Designing a nanobody against the MPN domain of a Rhizobium etli protein

The target is the MPN domain of the UPF0758 protein RHECIAT_CH0001935 from Rhizobium etli. The site comprises the domain's N-terminal tail and first helix, together with nearby loop and strand residues.

Target sequence: VLSSWSSVIQYCHAAMAHETREQFRILFLDKRNVLIADEVQGRGTVDHTPVYPREVVKRALELSATAIILVHNHPSGDPTPSRADIDMTKVIIEAAKALDITVHDHIIIGKDGHVSLKGLKLI

Starting nanobody (VHH), 116 residues: QLQLVESGGGLVQAGGSMRLSCAASGTIILLAMGWHRQAPGKQRELVAKIAGTDTEYDDSVKGRFTISRDNTKNTVYLQMNSLKVEDTAVYYCAAELIISGEYAYWGQGTQVTVSS

The two are predicted to dock like this:
């Protein structure tokens, strides 16, 4: 059955599956889960930069977002989450929770597929 | 708030064609969008749904109706061909929320009447 989740996955895969460098992307949602912004974190470098939870939360507040979806790609094509992916996500969840911002999921985009951290129960 | 406004309805003879449009007030690229219809005295039913490039259709309209979208115009279309009297209904555009899977935004509806 088609859903908005299907649309999100297709969009992210089309945007990121063939990137040669790691990109971190955030989908900012309002209280009814309507997309209000889609932004690449750390814009301006060719390499992925560290993700800072305070900057994620700051941006969410600026946009009046109440929920976010975290997305990044693995240039290798393998969407298997690393320990660092999981740990970084948990820090963001805790920071966002304090301000009533929900992190719905963290999606990792590979070449031919994706992984949902929430779906794997890692968050 | 996302607002949805349908247009394109009216009277058409059986066998004819009609195109409905649904203009959204905001970005729809990440949403599943659907057309529903409600005939007098019947429950609202899903007619067609689009998410990304994938589509789904009710069996009663397969081969006759085509849902499409233009993400740059934030507009969803329903092309209806080979119309039948039983297609007579109010047609509603709807947007499905990310995560919950429920339609949260509905248009006002547009009447389609198919005469024999």
């Amino acid at each position: 059955v088609l859903s908005s989740w299907s649309s999100v996955i297709q969009y992210c895969h089309a945007a990121m599956a063939h990137e040669t460098r790691e990109q971190f992307r955030i989908l900012f949602l309002d209280k009814r889960n309507v997309l209000i912004a889609d932004e690449v974190q750390g814009r301006g470098t060719v390499d992925h930069t560290p993700v800072y939870p305070r900057e994620v939360v700051k941006r969410a507040l600026e946009l009046s977002a109440t929920a976010i979806i975290l997305v990044h790609n693995h240039p290798s094509g393998d969407p298997t989450p690393s320990r660092a992916d999981i740990d970084m996500t948990k820090v963001i969840i805790e920071a966002a929770k304090a301000l009533d911002i929900t992190v719905h999921d963290h999606i990792i985009i590979g070449k031919d597929g994706h992984v949902s951290l929430k779906g794997l129960k890692l968050i | 708030q996302l607002q949805l406004v349908e247009s394109g309805g009216g009277l058409v003879q059986a066998g004819g064609s009609m195109r409905l449009s649904c203009a959204a007030s905001g970005t729809i690229i990440l949403l599943a969008m659907g057309w529903h219809r409600q005939a007098p005295g019947k429950q609202r039913e899903l007619v067609a749904k689009i998410a990304g490039t994938d589509t789904e259709y009710d069996d009663s309209v397969k081969g006759r109706f085509t849902i499409s979208r233009d993400n740059t115009k934030n507009t969803v279309y329903l092309q209806m061909n080979s119309l039948k009297v039983e297609d007579t209904a109010v047609y509603y555009c709807a947007a499905e929320l990310i995560i919950s899977g429920e339609y949260a935004y509905w248009g006002q509806g547009t009447q389609v009447t198919v005469s024999s």

Every structure and outcome here comes from a model's prediction, not from an experiment. Numbering runs sequentially along each chain and follows no antibody scheme.

In the starting design, CDR1 residues I29 and L30 lie against target Y11, and L30 also meets target V8 and L35. CDR2 gathers around target L2 and hydrogen bonds to target S7 and Q10. In CDR3, E96 hydrogen bonds to target S4, while I98 and I99 both touch target W5. Each mutant is built on and compared with the reference, meaning the best design so far.

Does predicted binding go up, go down or stay flat with E96->S?

Result: Down. Binder E96 rests against target S3 and hydrogen bonds to target S4, partly through its side chain. Serine may be too short to do the same, though the mutant has no reliable pose to confirm this. The reference is unchanged.

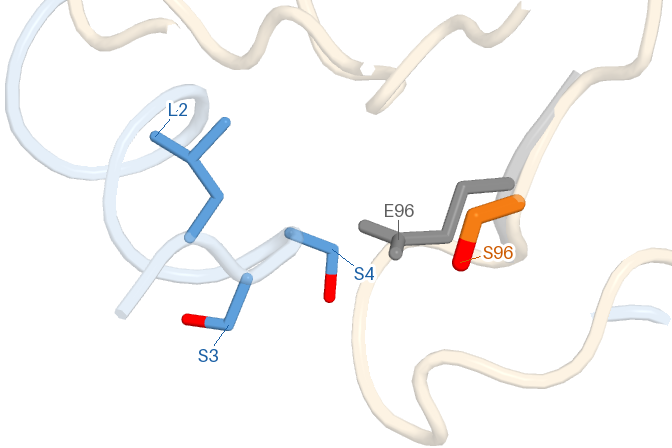
E96->S beside target L2, S3 and S4, with the old side chain gray, the new one orange and target residues blue. Dashes in these pictures mark polar contacts in a single prediction; the description keeps to bonds found in a majority of the models.

Would one expect the I98->V mutant to bind more tightly than the reference, less tightly or comparably?

Result: Comparable binding is expected. Binder I98 touches target S4, W5, V8 and N33, whereas the smaller valine packs only against N33. Other contacts shift, with binder T27 reaching target L35, for example, so gains may offset losses. The replacement is not kept.

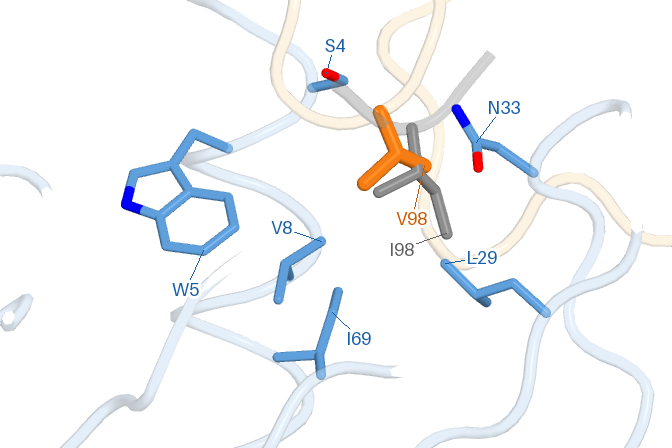
I98->V with target S4, W5, V8, L29, N33 and I69.

Evaluate L97->G/I98->V: is it a better, worse or equivalent binder?

Result: A better binder, by prediction. Binder position 97 only grazes the target before and after, and V98 again packs just against target N33. Since valine alone makes little difference, glycine probably supplies the gain, at least alongside V98. The contacts do not explain it, although glycine may let CDR3 bend more comfortably. This mutant becomes the reference.

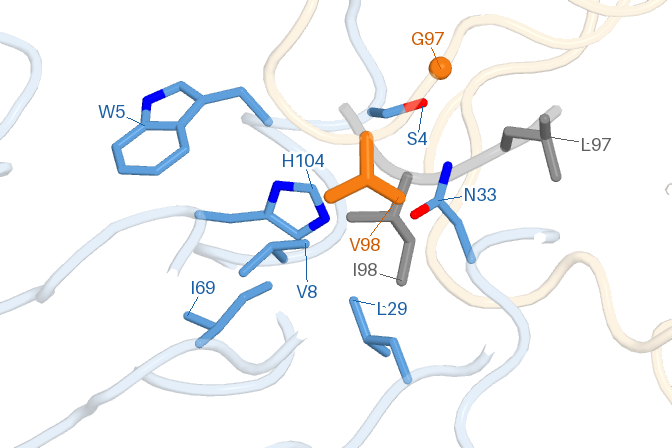
L97->G/I98->V with target S4, W5, V8, L29, N33, I69 and H104.

Suppose E96->Y is introduced. What happens to binding?

Result: It is predicted to weaken. Tyrosine keeps the hydrogen bond from the binder's backbone to target S4 but loses the one from the side chain to the S4 backbone. With serine also unfavorable, glutamate's reach and hydrogen-bonding carboxylate seem to suit the start of this helix. E96 stays.

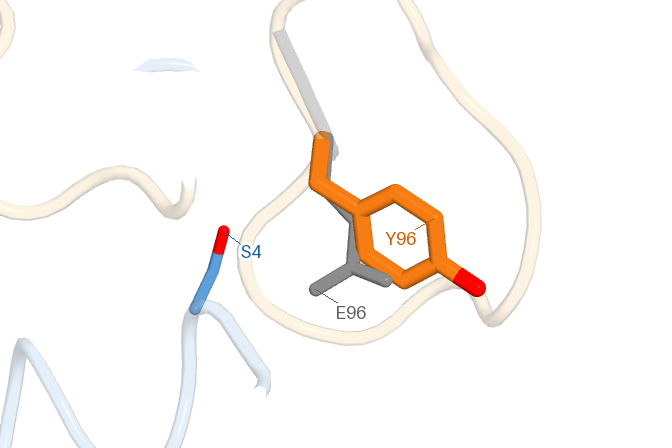
E96->Y beside target S4, with the old binder laid onto the new pose.

How does binding come through A32->S/V98->W?

Result: It is predicted to weaken greatly. In the reference, binder A32 sits against target S3 and makes a backbone hydrogen bond to target S4, while binder V98 touches target N33. The mutant cannot be placed with confidence. Tryptophan may crowd the interface, but the more polar serine could also contribute. Neither is kept.

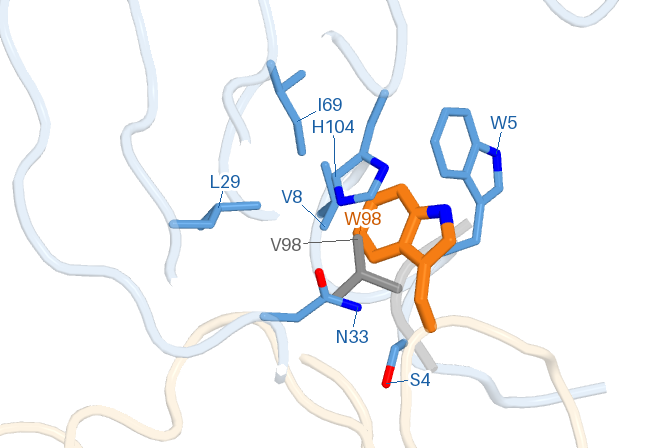
V98->W with target S4, W5, V8, L29, N33, I69 and H104.

Up, down or flat: how does L31->S/Y105->N affect computed binding?

Result: Down. Binder L31 only brushes target S4, S7 and N33 in the reference, and binder Y105 hydrogen bonds to N33. Both replacements put small polar groups where larger side chains stood, which may remove support near that target loop. No dependable pose emerges, and their effects cannot be separated. The reference stands.

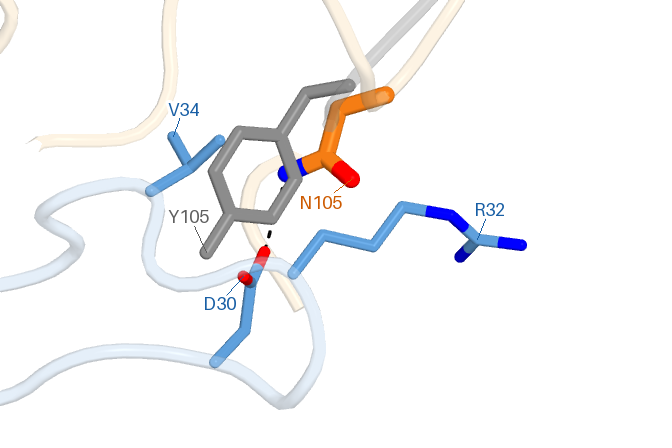
Y105->N with target D30, R32 and V34, the old binder overlaid on the new pose.

Should one anticipate stronger, weaker or similar binding from L30->F?

Result: Weaker binding is predicted. Binder L30 fits a hydrophobic patch formed by target V8, Y11 and L35. Phenylalanine is also hydrophobic, but its rigid ring may be the wrong shape, an inference only, since the mutant's placement is uncertain. L30 stays.

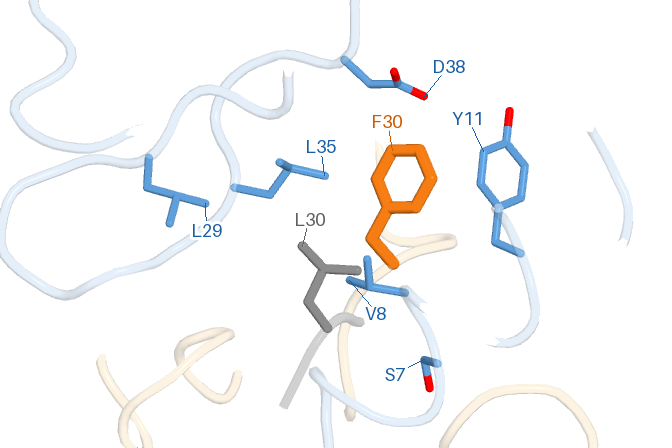
L30->F with target S7, V8, Y11, L29, L35 and D38.

Is the L30->M mutant a better binder, a worse one or an equivalent one?

Result: Equivalent, as modelled. Methionine keeps leucine's contacts with target V8, Y11 and L35 and extends to target L27 and D38. A flexible chain apparently adapts to this patch more readily than a ring, yet the extra reach brings no clear benefit. The reference keeps leucine.

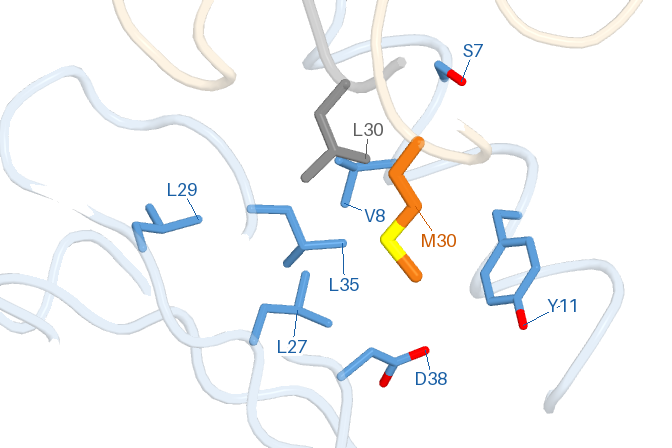
L30->M with target S7, V8, Y11, L27, L29, L35 and D38.

If L30->F/E56->Y is introduced, what becomes of binding?

Result: It is expected to weaken. Binder L30 covers the patch around target Y11 and binder E56 leans on target L2, but the mutant yields no trustworthy pose. Phenylalanine is already unfavorable alone, so all one can say of tyrosine is that it fails to rescue it. Both are dropped.

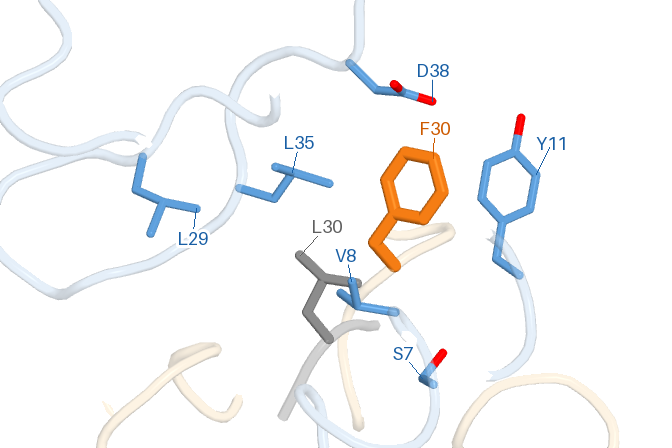
The L30->F replacement of this pair, with target S7, V8, Y11, L29, L35 and D38.

How does binding fare after L31->M?

Result: It is predicted to improve. Like leucine, binder M31 only skims target S4 and S7, so its own contacts do not explain the gain. Binder Y105 acquires a hydrogen bond to the backbone of target R32, which suggests an indirect effect on how the loops settle. This mutant becomes the reference.

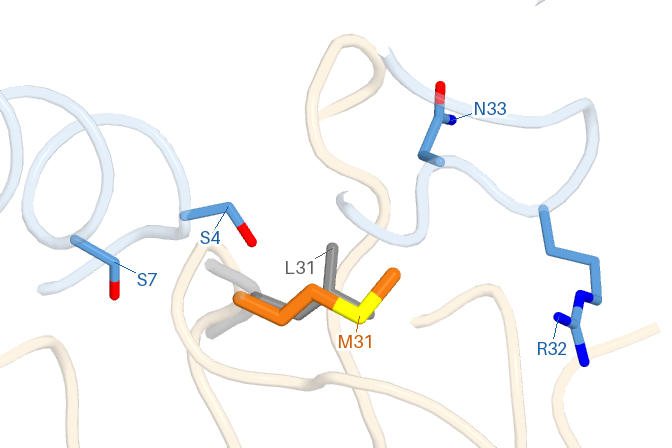
L31->M with target S4, S7, R32 and N33.

Is modelled binding up, down or flat with S100->N?

Result: Flat. Neither serine nor asparagine at binder position 100 holds a lasting contact with the target, which probably explains why this exchange of small polar residues matters little. S100 stays.

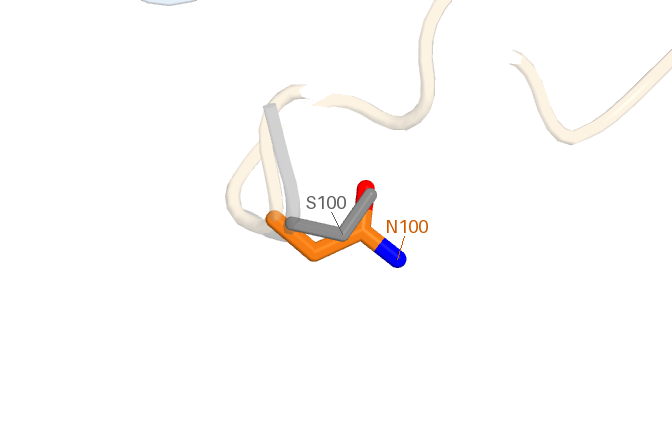
S100->N, with no target residue near enough to be drawn.

Would one expect I29->A to bind better than the reference, worse or about as well?

Result: About as well, by prediction. Alanine gives up the packing of binder I29 against target Y11, and CDR2 loses backbone hydrogen bonds to target S7 and Q10. New contacts, including a backbone hydrogen bond from binder L30 to target S7, may compensate. The isoleucine seems dispensable, but the reference retains it.

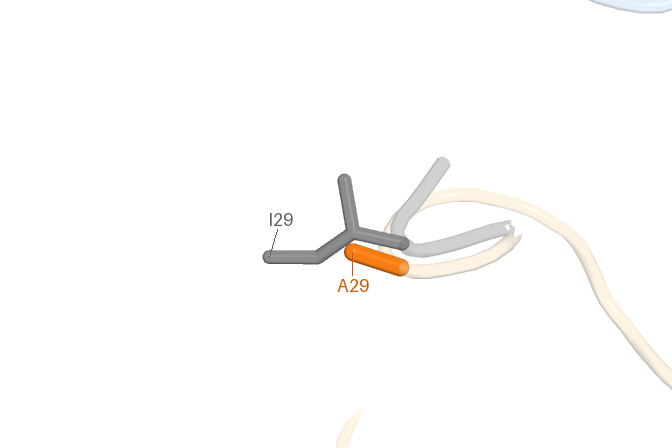
I29->A, with the old binder laid onto the new pose and no target residue close enough to show.

Evaluate I99->L: better, worse or equivalent?

Result: A better predicted binder. Binder I99 touches target H104, whereas leucine lies against target W5, V8 and I69 and makes a backbone hydrogen bond to target S4. Binder A32 and E96 lose their own backbone bonds to S4. Moving the side chain's branch one carbon outward seems to let it nestle into this hydrophobic cluster at no change in size. This mutant becomes the reference.

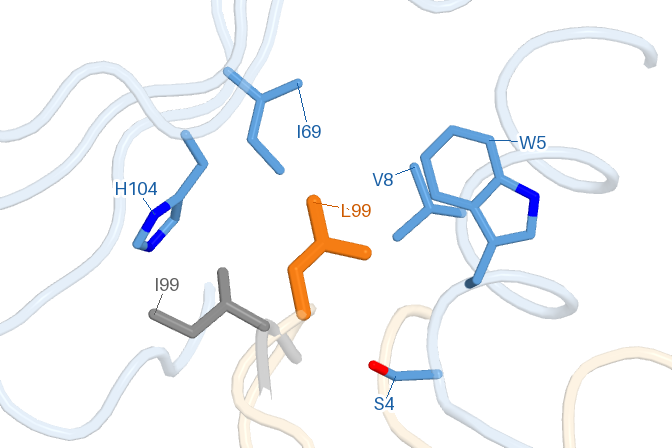
I99->L with target S4, W5, V8, I69 and H104.

Suppose the binder receives M31->F. What happens to binding?

Result: It is computed to weaken. Phenylalanine keeps the backbone hydrogen bond to target S7 and adds packing against target N33 and V34. However, binder V98 loses its contact with target L29 and its backbone-to-backbone hydrogen bond with target N33. The ring may win its contacts at the expense of CDR3. M31 stays.

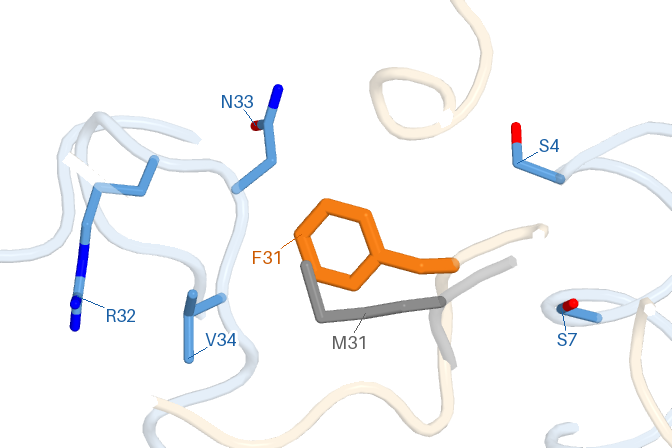
M31->F with target S4, S7, R32, N33 and V34.

How does binding come through L30->V/A51->L?

Result: It is predicted to weaken sharply. In the reference, binder L30 meets target V8, Y11 and L35, and binder A51 sits against target L2. The mutant finds no convincing pose. Valine may fall short of its patch, leucine may crowd the target's tail, or both. Neither is kept.

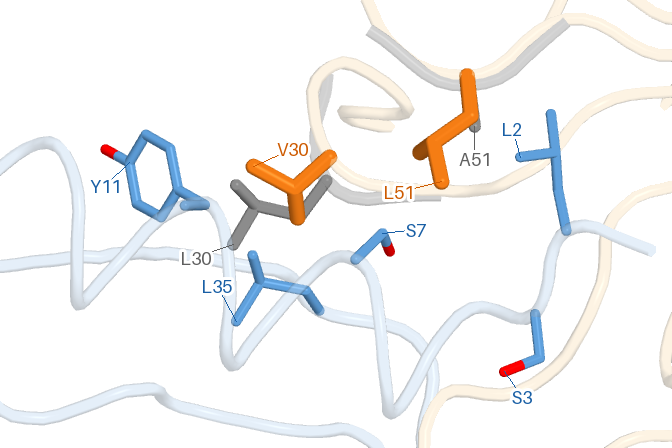
L30->V/A51->L with target L2, S3, S7, Y11 and L35, the old binder overlaid on the new pose.

The best design overall carries L31->M/L97->G/I98->V/I99->L. It is predicted to bind far better than the start, with moderate confidence in the modelled interface.

Final sequence: QLQLVESGGGLVQAGGSMRLSCAASGTIILMAMGWHRQAPGKQRELVAKIAGTDTEYDDSVKGRFTISRDNTKNTVYLQMNSLKVEDTAVYYCAAEGVLSGEYAYWGQGTQVTVSS

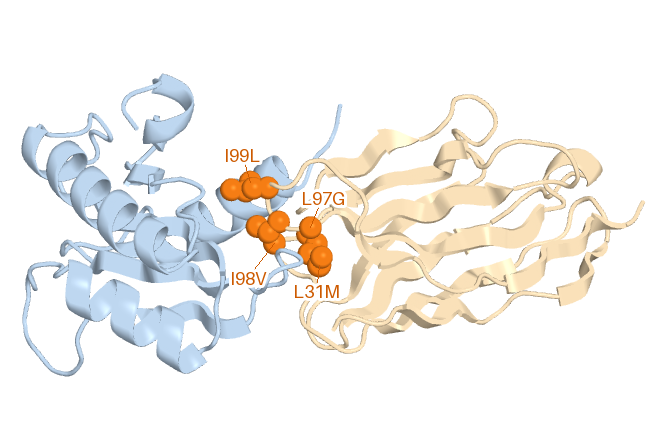
The whole final complex, with the target pale blue, the binder pale orange and side chains that differ from the start as orange spheres.

The predictions favor aliphatic side chains on the target's hydrophobic patches: leucine or methionine at binder position 30 against target V8, Y11 and L35, and leucine at binder position 99 against target W5, V8 and I69. Hydrogen bonds surround these patches, from binder E96 to target S4, from binder T53 and D54 to target Q10, from the binder V98 backbone to target N33, and from binder Y105 to target R32. Binder K49, A51, D54 and E56 enclose target L2.

Within the binder, the predictions also favor methionine at 31 and glycine at 97 alongside V98, despite little direct packing, while 29 tolerates alanine and 100 tolerates asparagine. They disfavor phenylalanine at 30 or 31 and serine or tyrosine at 96. A32->S/V98->W, L31->S/Y105->N and L30->V/A51->L are disfavored as pairs, with no single replacement to blame. On this surface, a well-matched shape is predicted to help more than added bulk.